# Substitutions in a minibinder against a molybdopterin synthase sulfur carrier subunit

The target was the molybdopterin synthase sulfur carrier subunit from Desulfitibacter.

Target sequence: MSKARIKIKFFAVTAIEVGAKEKILTVSKDLNEALKEIEKIINWPLKSNLEKNRICLMLNGRAVKMPIEKRALVDGDVMALIPIMGGG

Starting binder sequence: DDDPYEITIRNLGTGYSVLLRDLDSGRDYKFLVKDVDVKVKKDEIELTVTFDDDDDDDDTFTMTFDTDEDDDDDLKVKSSGGVLIIFDIQ

This is the structural model for those sequences.
């Protein structure tokens, strides 16, 4: 299974809910599988919040569009979860 | 593939609201931040936001938006009443 070492950052209320400002994780290089692994690790409803437009997922400073497209992660990638006002 | 955005930054006095409107989908992303900095580069705009949290350390994050390959009047900036609007970022 191909893996990448990434950093994921959590901002504002998301950091409070997850209990961390950042984590360094080794996850699948497939973005969709990585998000499932991350959700399990952080024990936070990542997929639901993305689908409900409550958070914005950034990968290396660029917004990842919904639905999540097939994309390969590489070592050193930086993800960020940023809460959206009025998402619902 | 680059998506066009409209970026609206409003000074709230105690911070800023940053609105990102995806012009293809019409989807909005609104963020409340402590501070915001805009850097205009050749083929992109970098928007650096600072979040206020519970401790002494501020968290910053830089967003990157590709600008149009054709620079012919596609980037527009308006500022009025503490509102900065950046248009047509492609």
């Amino acid at each position: 299974m191909s893996k990448a070492r990434i950093k994921i950052k959590f901002f504002a209320v998301t950091a409070i809910e997850v209990g961390a400002k950042e984590k360094i994780l080794t996850v699948s290089k497939d973005l969709n599988e990585a998000l499932k692994e991350i959700e399990k690790i952080i024990n936070w409803p990542l997929k639901s919040n993305l689908e409900k437009n409550r958070i914005c997922l950034m990968l290396n400073g660029r917004a990842v569009k919904m639905p999540i497209e097939k994309r390969a992660l590489v070592d050193g990638d930086v993800m960020a979860l940023i809460p959206i006002m009025g998402g619902g | 593939d680059d998506d066009p955005y409209e970026i609206t930054i409003r000074n709230l006095g105690t911070g800023y609201s940053v609105l990102l409107r995806d012009l293809d989908s019409g989807r909005d992303y609104k963020f409340l931040v402590k501070d915001v900095d805009v850097k205009v580069k050749k083929d992109e705009i970098e928007l650096t936001v600072t979040f206020d949290d519970d401790d002494d350390d501020d968290d910053t994050f830089t967003m990157t938006f590709d600008t149009d390959e054709d620079d012919d009047d596609d980037l527009k900036v308006k500022s009025s009443g503490g509102v900065l609007i950046i248009f047509d970022i492609q």

All structures and binding effects described here were predicted by computation, not measured.

(1) The first design put valine in place of the binder's Leu32 and glutamine in place of Asp53, and predicted binding was on a par with the starting design, which remained the parent. Valine lay against target Met85 as leucine had. Gln53 gave up a salt bridge to target Lys21 and only grazed it and Ala12. New contacts elsewhere, with target Lys65 and Asn53, may have compensated.

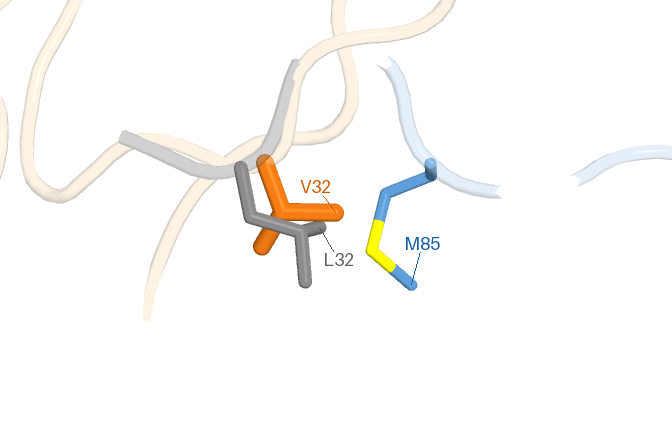
Valine in place of Leu32 beside target Met85, with the old side chain gray, the new one orange and the target blue. Only one of the repeated predictions is pictured each time, with dashes for its possible hydrogen bonds; the text follows the consensus of the predictions, so the two can differ.

(2) With tyrosine in place of Phe61, predicted binding went up sharply. The phenylalanine, on strand 5, had nestled among target Phe11, Met58, Ala80 and Ile82. Tyrosine kept those contacts and reached target Gly61, hydrogen bonding to its backbone. The hydroxyl probably supplied a polar anchor while the ring still covered the hydrophobic patch. This design became the parent.

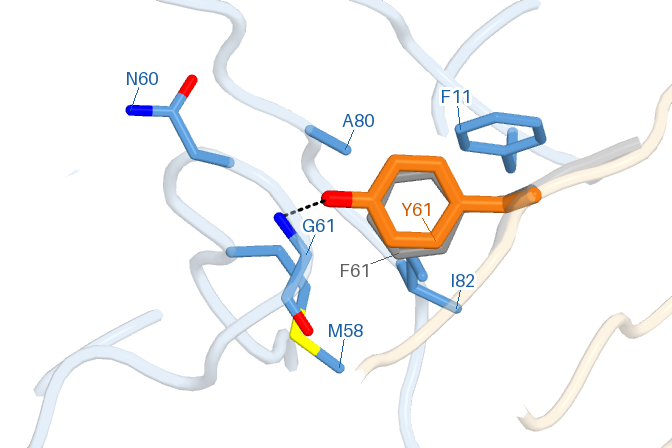
Tyrosine in place of Phe61, with target Phe11, Met58, Asn60, Gly61, Ala80 and Ile82.

(3) Modelled with the target, the design with glutamate in place of Lys30 and tyrosine in place of Phe31 seemed a far weaker binder and was dropped. On the parent's strand 3, Lys30 paired backbone to backbone with target Met85, and Phe31 rested on target Cys56 and Ile82. The variant could not be placed reliably. Burying a hydroxyl at position 31 may have been costly, but the glutamate could also have been responsible.

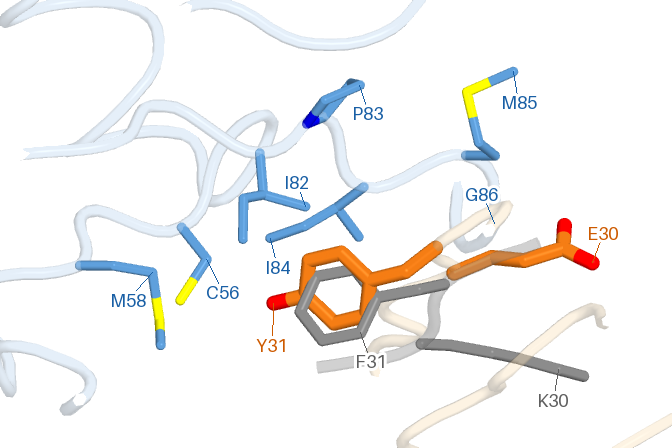
Tyrosine in place of Phe31 and glutamate in place of Lys30, near target Cys56, Ile82 and Met85.

(4) With leucine in place of Val83 and tyrosine in place of Asp88, computed binding was preserved. Neither of these strand 7 positions held a persistent target contact before or after, which fits the result. The parent was kept.

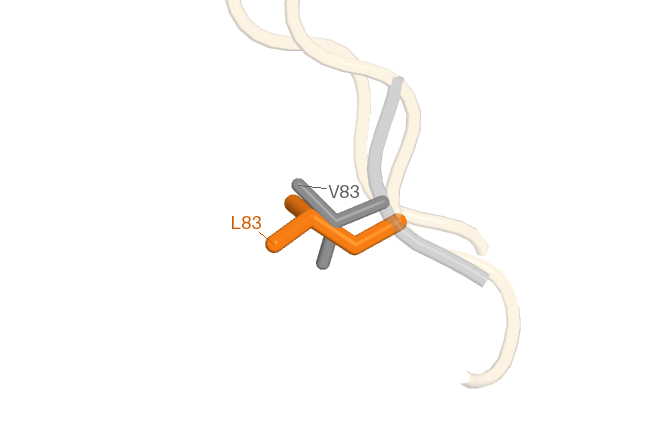
Leucine in place of Val83, with no target residue near enough to draw.

(5) Asparagine in place of Lys30 and lysine in place of Thr64 gave a predicted gain in binding over the parent, and both were carried forward. The positions kept their backbone hydrogen bonds, to target Met85 and Gly61 respectively, while losing packing against target Met85 and Arg62. Binder Asp28 gained a backbone hydrogen bond to target Asn53, but that had also appeared in design 1 without a net benefit. The contacts did not clearly explain the gain or single out either substitution.

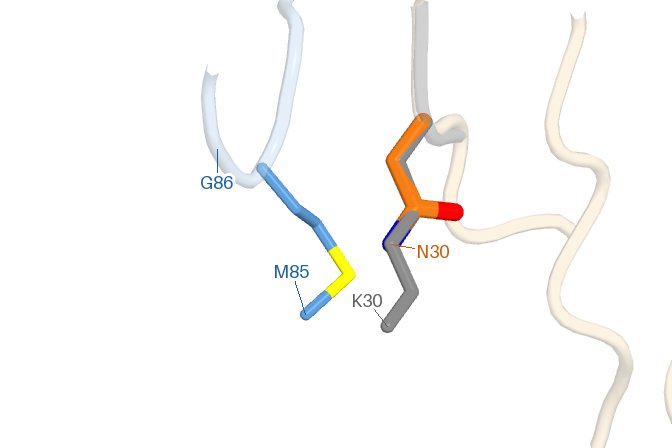
Asparagine in place of Lys30, beside target Met85 and Gly86.

(6) For glycine in place of Leu32, tyrosine in place of Thr60 and lysine in place of Tyr61, predicted binding was steeply down. No dependable complex emerged, and the parent stood. Thr60 had only skimmed target Lys9 and Phe11, whereas Leu32 had covered target Met85 and Tyr61 the hydrophobic patch. A charged lysine would suit that patch poorly, and glycine tends to destabilize strands, so several causes were plausible.

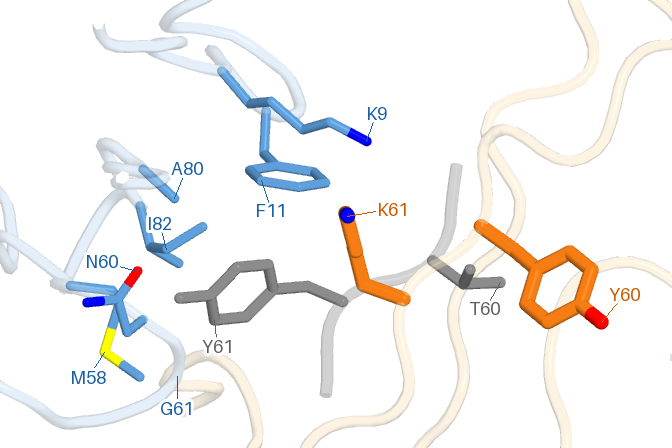
Lysine in place of Tyr61 and tyrosine in place of Thr60, near target Lys9, Phe11, Met58, Gly61 and Ile82.

(7) The model with glutamine in place of Asp22 and tyrosine in place of Phe65 appeared to bind more weakly and was set aside. On strand 2, a salt bridge to target Lys65 gave way to a hydrogen bond with the backbone of target Ala63. Either ring at position 65 made only glancing contact around target Arg62. The lost charge pair seemed the likelier cause, though it was not tested alone.

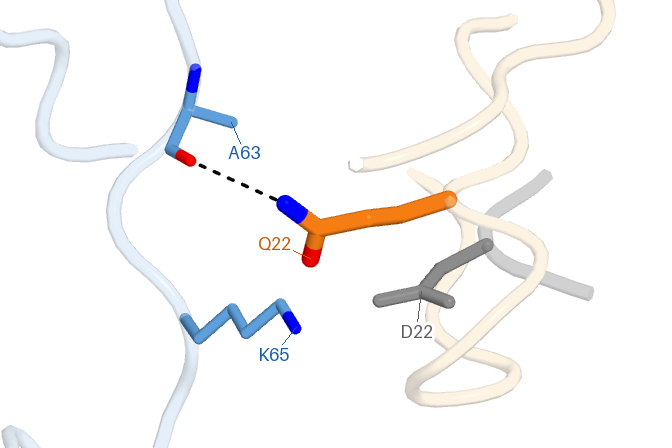
Glutamine in place of Asp22, with target Ala63 and Lys65.

(8) With glutamate in place of Asp28, predicted binding was maintained, and the parent stayed. Packing against target Gly88 disappeared, but the backbone hydrogen bond to target Asn53 survived, suggesting that the length of this strand 3 acid mattered little.

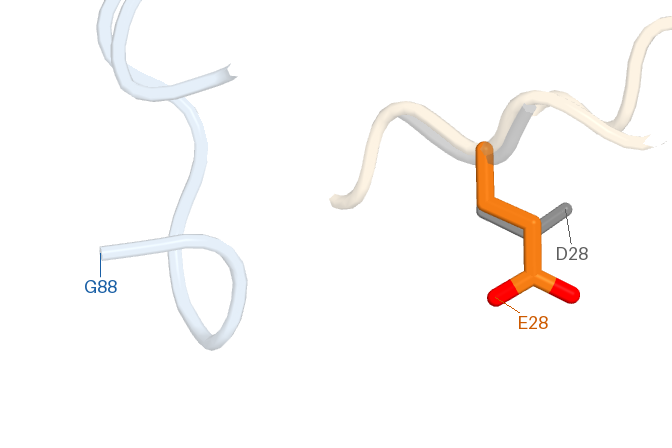
Glutamate in place of Asp28, beside target Gly88.

(9) Methionine in place of Phe51 brought a loss in computed binding relative to the parent and was not kept. Both side chains reached from strand 4 to target Phe11 and Ile82, so the partners alone did not explain it. A flat, rigid ring probably fitted that surface better than a flexible thioether chain.

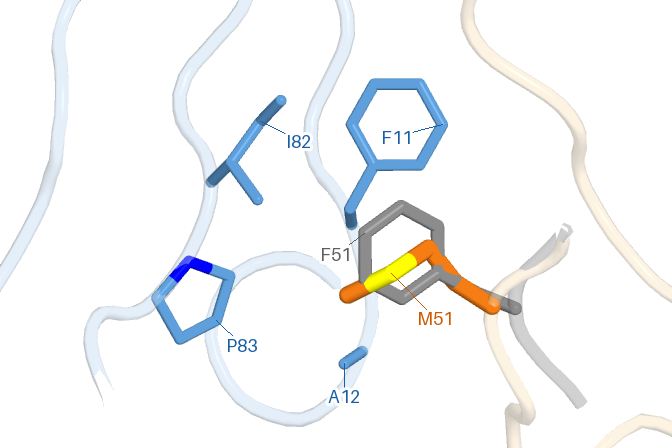
Methionine in place of Phe51, with target Phe11, Ala12, Ile82 and Pro83.

(10) With glutamate in place of Asp3, serine in place of Arg27 and leucine in place of Phe31, predicted binding fell a long way, and the design was discarded. Glu3 formed a salt bridge with target Lys65. However, Ser27 lost the arginine's hydrogen bonds to target Asn53 and the Leu50 backbone, along with its packing against target Asn53 and Met66. Leu31 still met target Ile82 but no longer Cys56. Together, the strand 3 losses presumably outweighed the added charge pair.

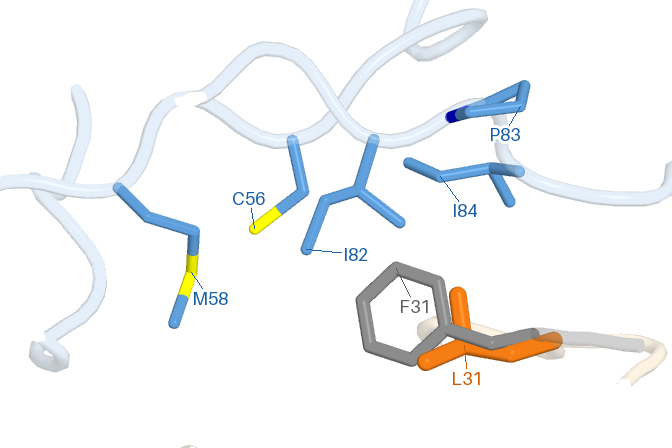
Leucine in place of Phe31, near target Cys56, Met58, Ile82 and Ile84.

(11) Modelled in complex, the design with tryptophan in place of both Leu32 and Asp59, and glutamine in place of Lys64, looked a much weaker binder and went no further. Trp32 still lay on target Met85, and Gln64 kept the backbone bond to target Gly61. Trp59 extended the aspartate's contact with target Phe11 to Ala12, Ala15 and Lys21. These contacts did not account for the loss; crowding by the large rings, or removal of an acid near target Lys21, might have contributed.

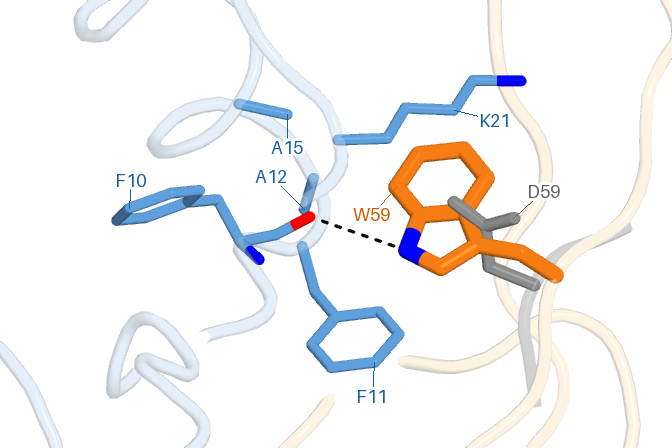
Tryptophan in place of Asp59, with target Phe10, Phe11, Ala12, Ala15 and Lys21.

(12) With proline in place of Asp3 and leucine in place of Phe65, predicted binding was impaired, so the parent remained. Loop residue Asp3 had leaned on target Lys65, which proline scarcely reached. Position 65 of the binder stayed marginal to target Arg62, while binder Lys64 gained contact with that arginine. Losing an acid beside a lysine may have hurt, as might altered packing within the binder.

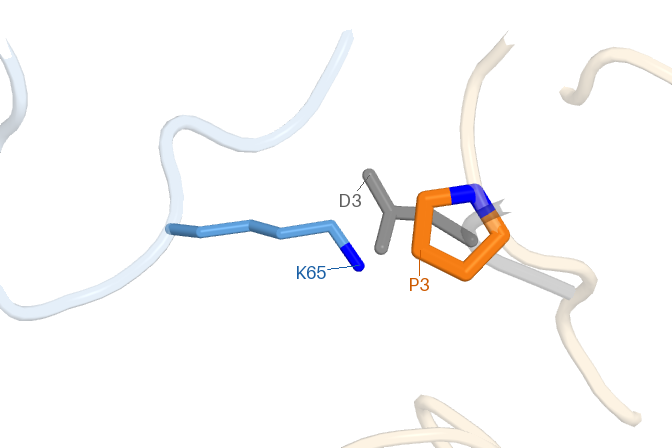
Proline in place of Asp3, beside target Lys65.

(13) Serine in place of Pro4, threonine in place of Ile85 and isoleucine in place of Asp88 produced a gain in predicted binding, making this the new parent. None of these positions, in a loop and on strand 7, engaged the target consistently before or after. Binder Lys64 picked up packing against target Arg62, but it had done so in design 12 too. The benefit may have been indirect, and the contacts left it unexplained.

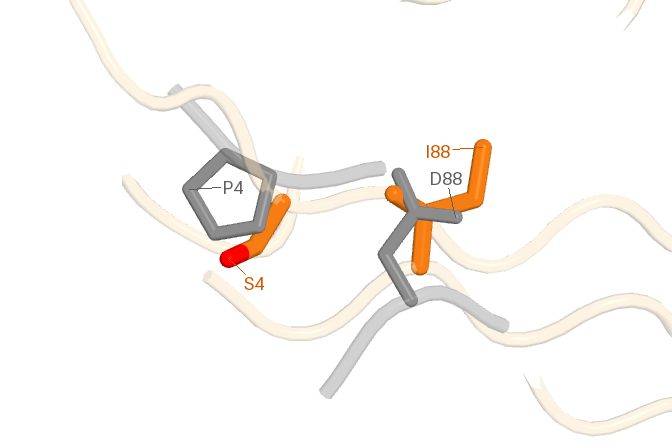
Serine in place of Pro4 and isoleucine in place of Asp88, with no target residue close enough to show.

(14) For leucine in place of Asn30 and aspartate in place of Phe51, computed binding was far down, and neither was retained. The model found no convincing bound arrangement. Asn30 had paired with the backbone of target Met85, and Phe51 had covered target Phe11, Ala12 and Ile82. Since even methionine had fallen short at position 51, a carboxylate against that nonpolar surface was the main suspect, although leucine may have contributed.

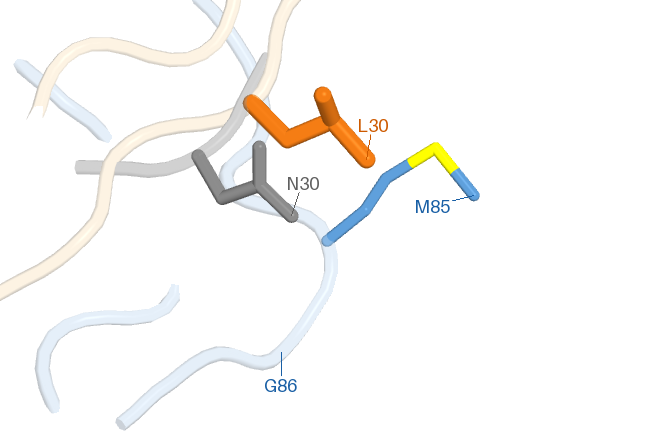
Leucine in place of Asn30, beside target Met85 and Gly86.

(15) The modelled design with glutamate in place of Arg27 and lysine in place of Asn30 seemed a weaker binder and was not adopted. Glu27 lost the hydrogen bond to target Asn53 and the contact with target Met66. Lys30 kept its backbone pairing and again packed against target Met85. Removing the arginine was a plausible cause, as in design 10, but this design also reversed part of design 5.

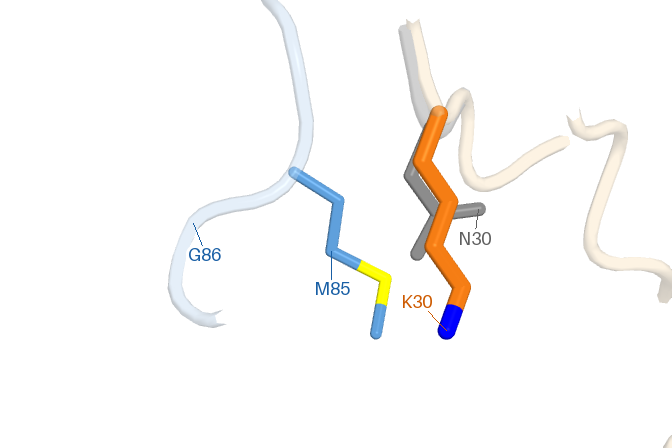
Lysine in place of Asn30, beside target Met85 and Gly86.

(16) With lysine in place of Phe87, predicted binding was preserved, and the parent was unchanged. Neither residue at this strand 7 position made lasting contact with the target. Binder Arg27 regained its hydrogen bond to the backbone of target Leu50, with no evident net benefit.

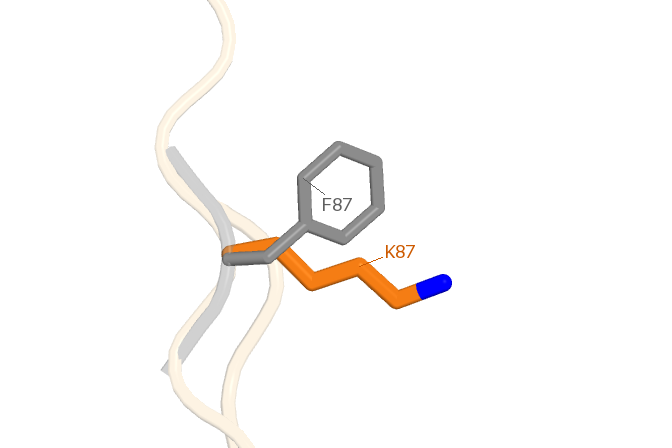
Lysine in place of Phe87, with no target residue within drawing distance.

Design 13 was the best overall, with a confidently modelled interface and far better predicted binding than the start. It carried the new residues Ser4, Asn30, Tyr61, Lys64, Thr85 and Ile88.

Final binder sequence: DDDSYEITIRNLGTGYSVLLRDLDSGRDYNFLVKDVDVKVKKDEIELTVTFDDDDDDDDTYTMKFDTDEDDDDDLKVKSSGGVLTIFIIQ

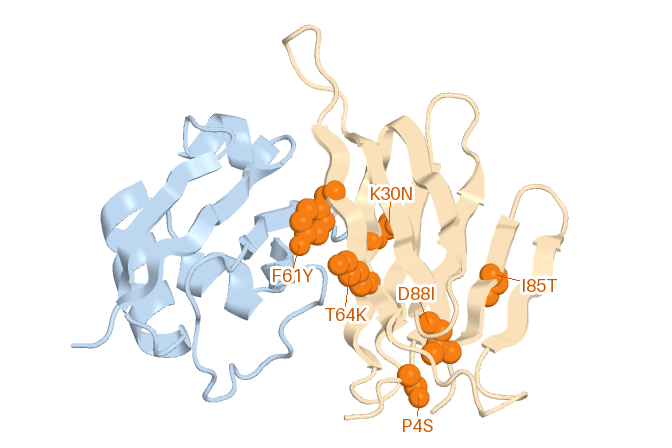
The whole final complex, with the target pale blue, the binder pale orange and side chains that differ from the start as orange spheres.

The predictions favored a binder that laid aromatic rings across the target's hydrophobic face: Phe31 on target Cys56 and Ile82, Phe51 on target Phe11 and Ile82, and Tyr61 over the patch around target Met58. The tyrosine, with its hydrogen bond to target Gly61, was the only substitution to bring a gain on its own. Binder Tyr29, Leu32 and Met63 extended the nonpolar cover. Positions 30 and 64 paired with the backbone of target Met85 and Gly61, with asparagine and lysine the favored combination.

Around that core, the models favored Arg27 against target Asn53 and Met66, and acids facing basic residues: binder Asp3 and Asp22 at target Lys65, binder Glu44 and Asp66 at target Arg62, and binder Asp53, Asp55 and Asp59 at target Lys21, though Asp53 seemed replaceable. Mostly on the evidence of combined substitutions, the predictions argued against putting charged or nonaromatic residues at positions 31, 51 and 61, removing Arg27 or the acids near target Lys65, and adding bulky tryptophans at positions 32 and 59.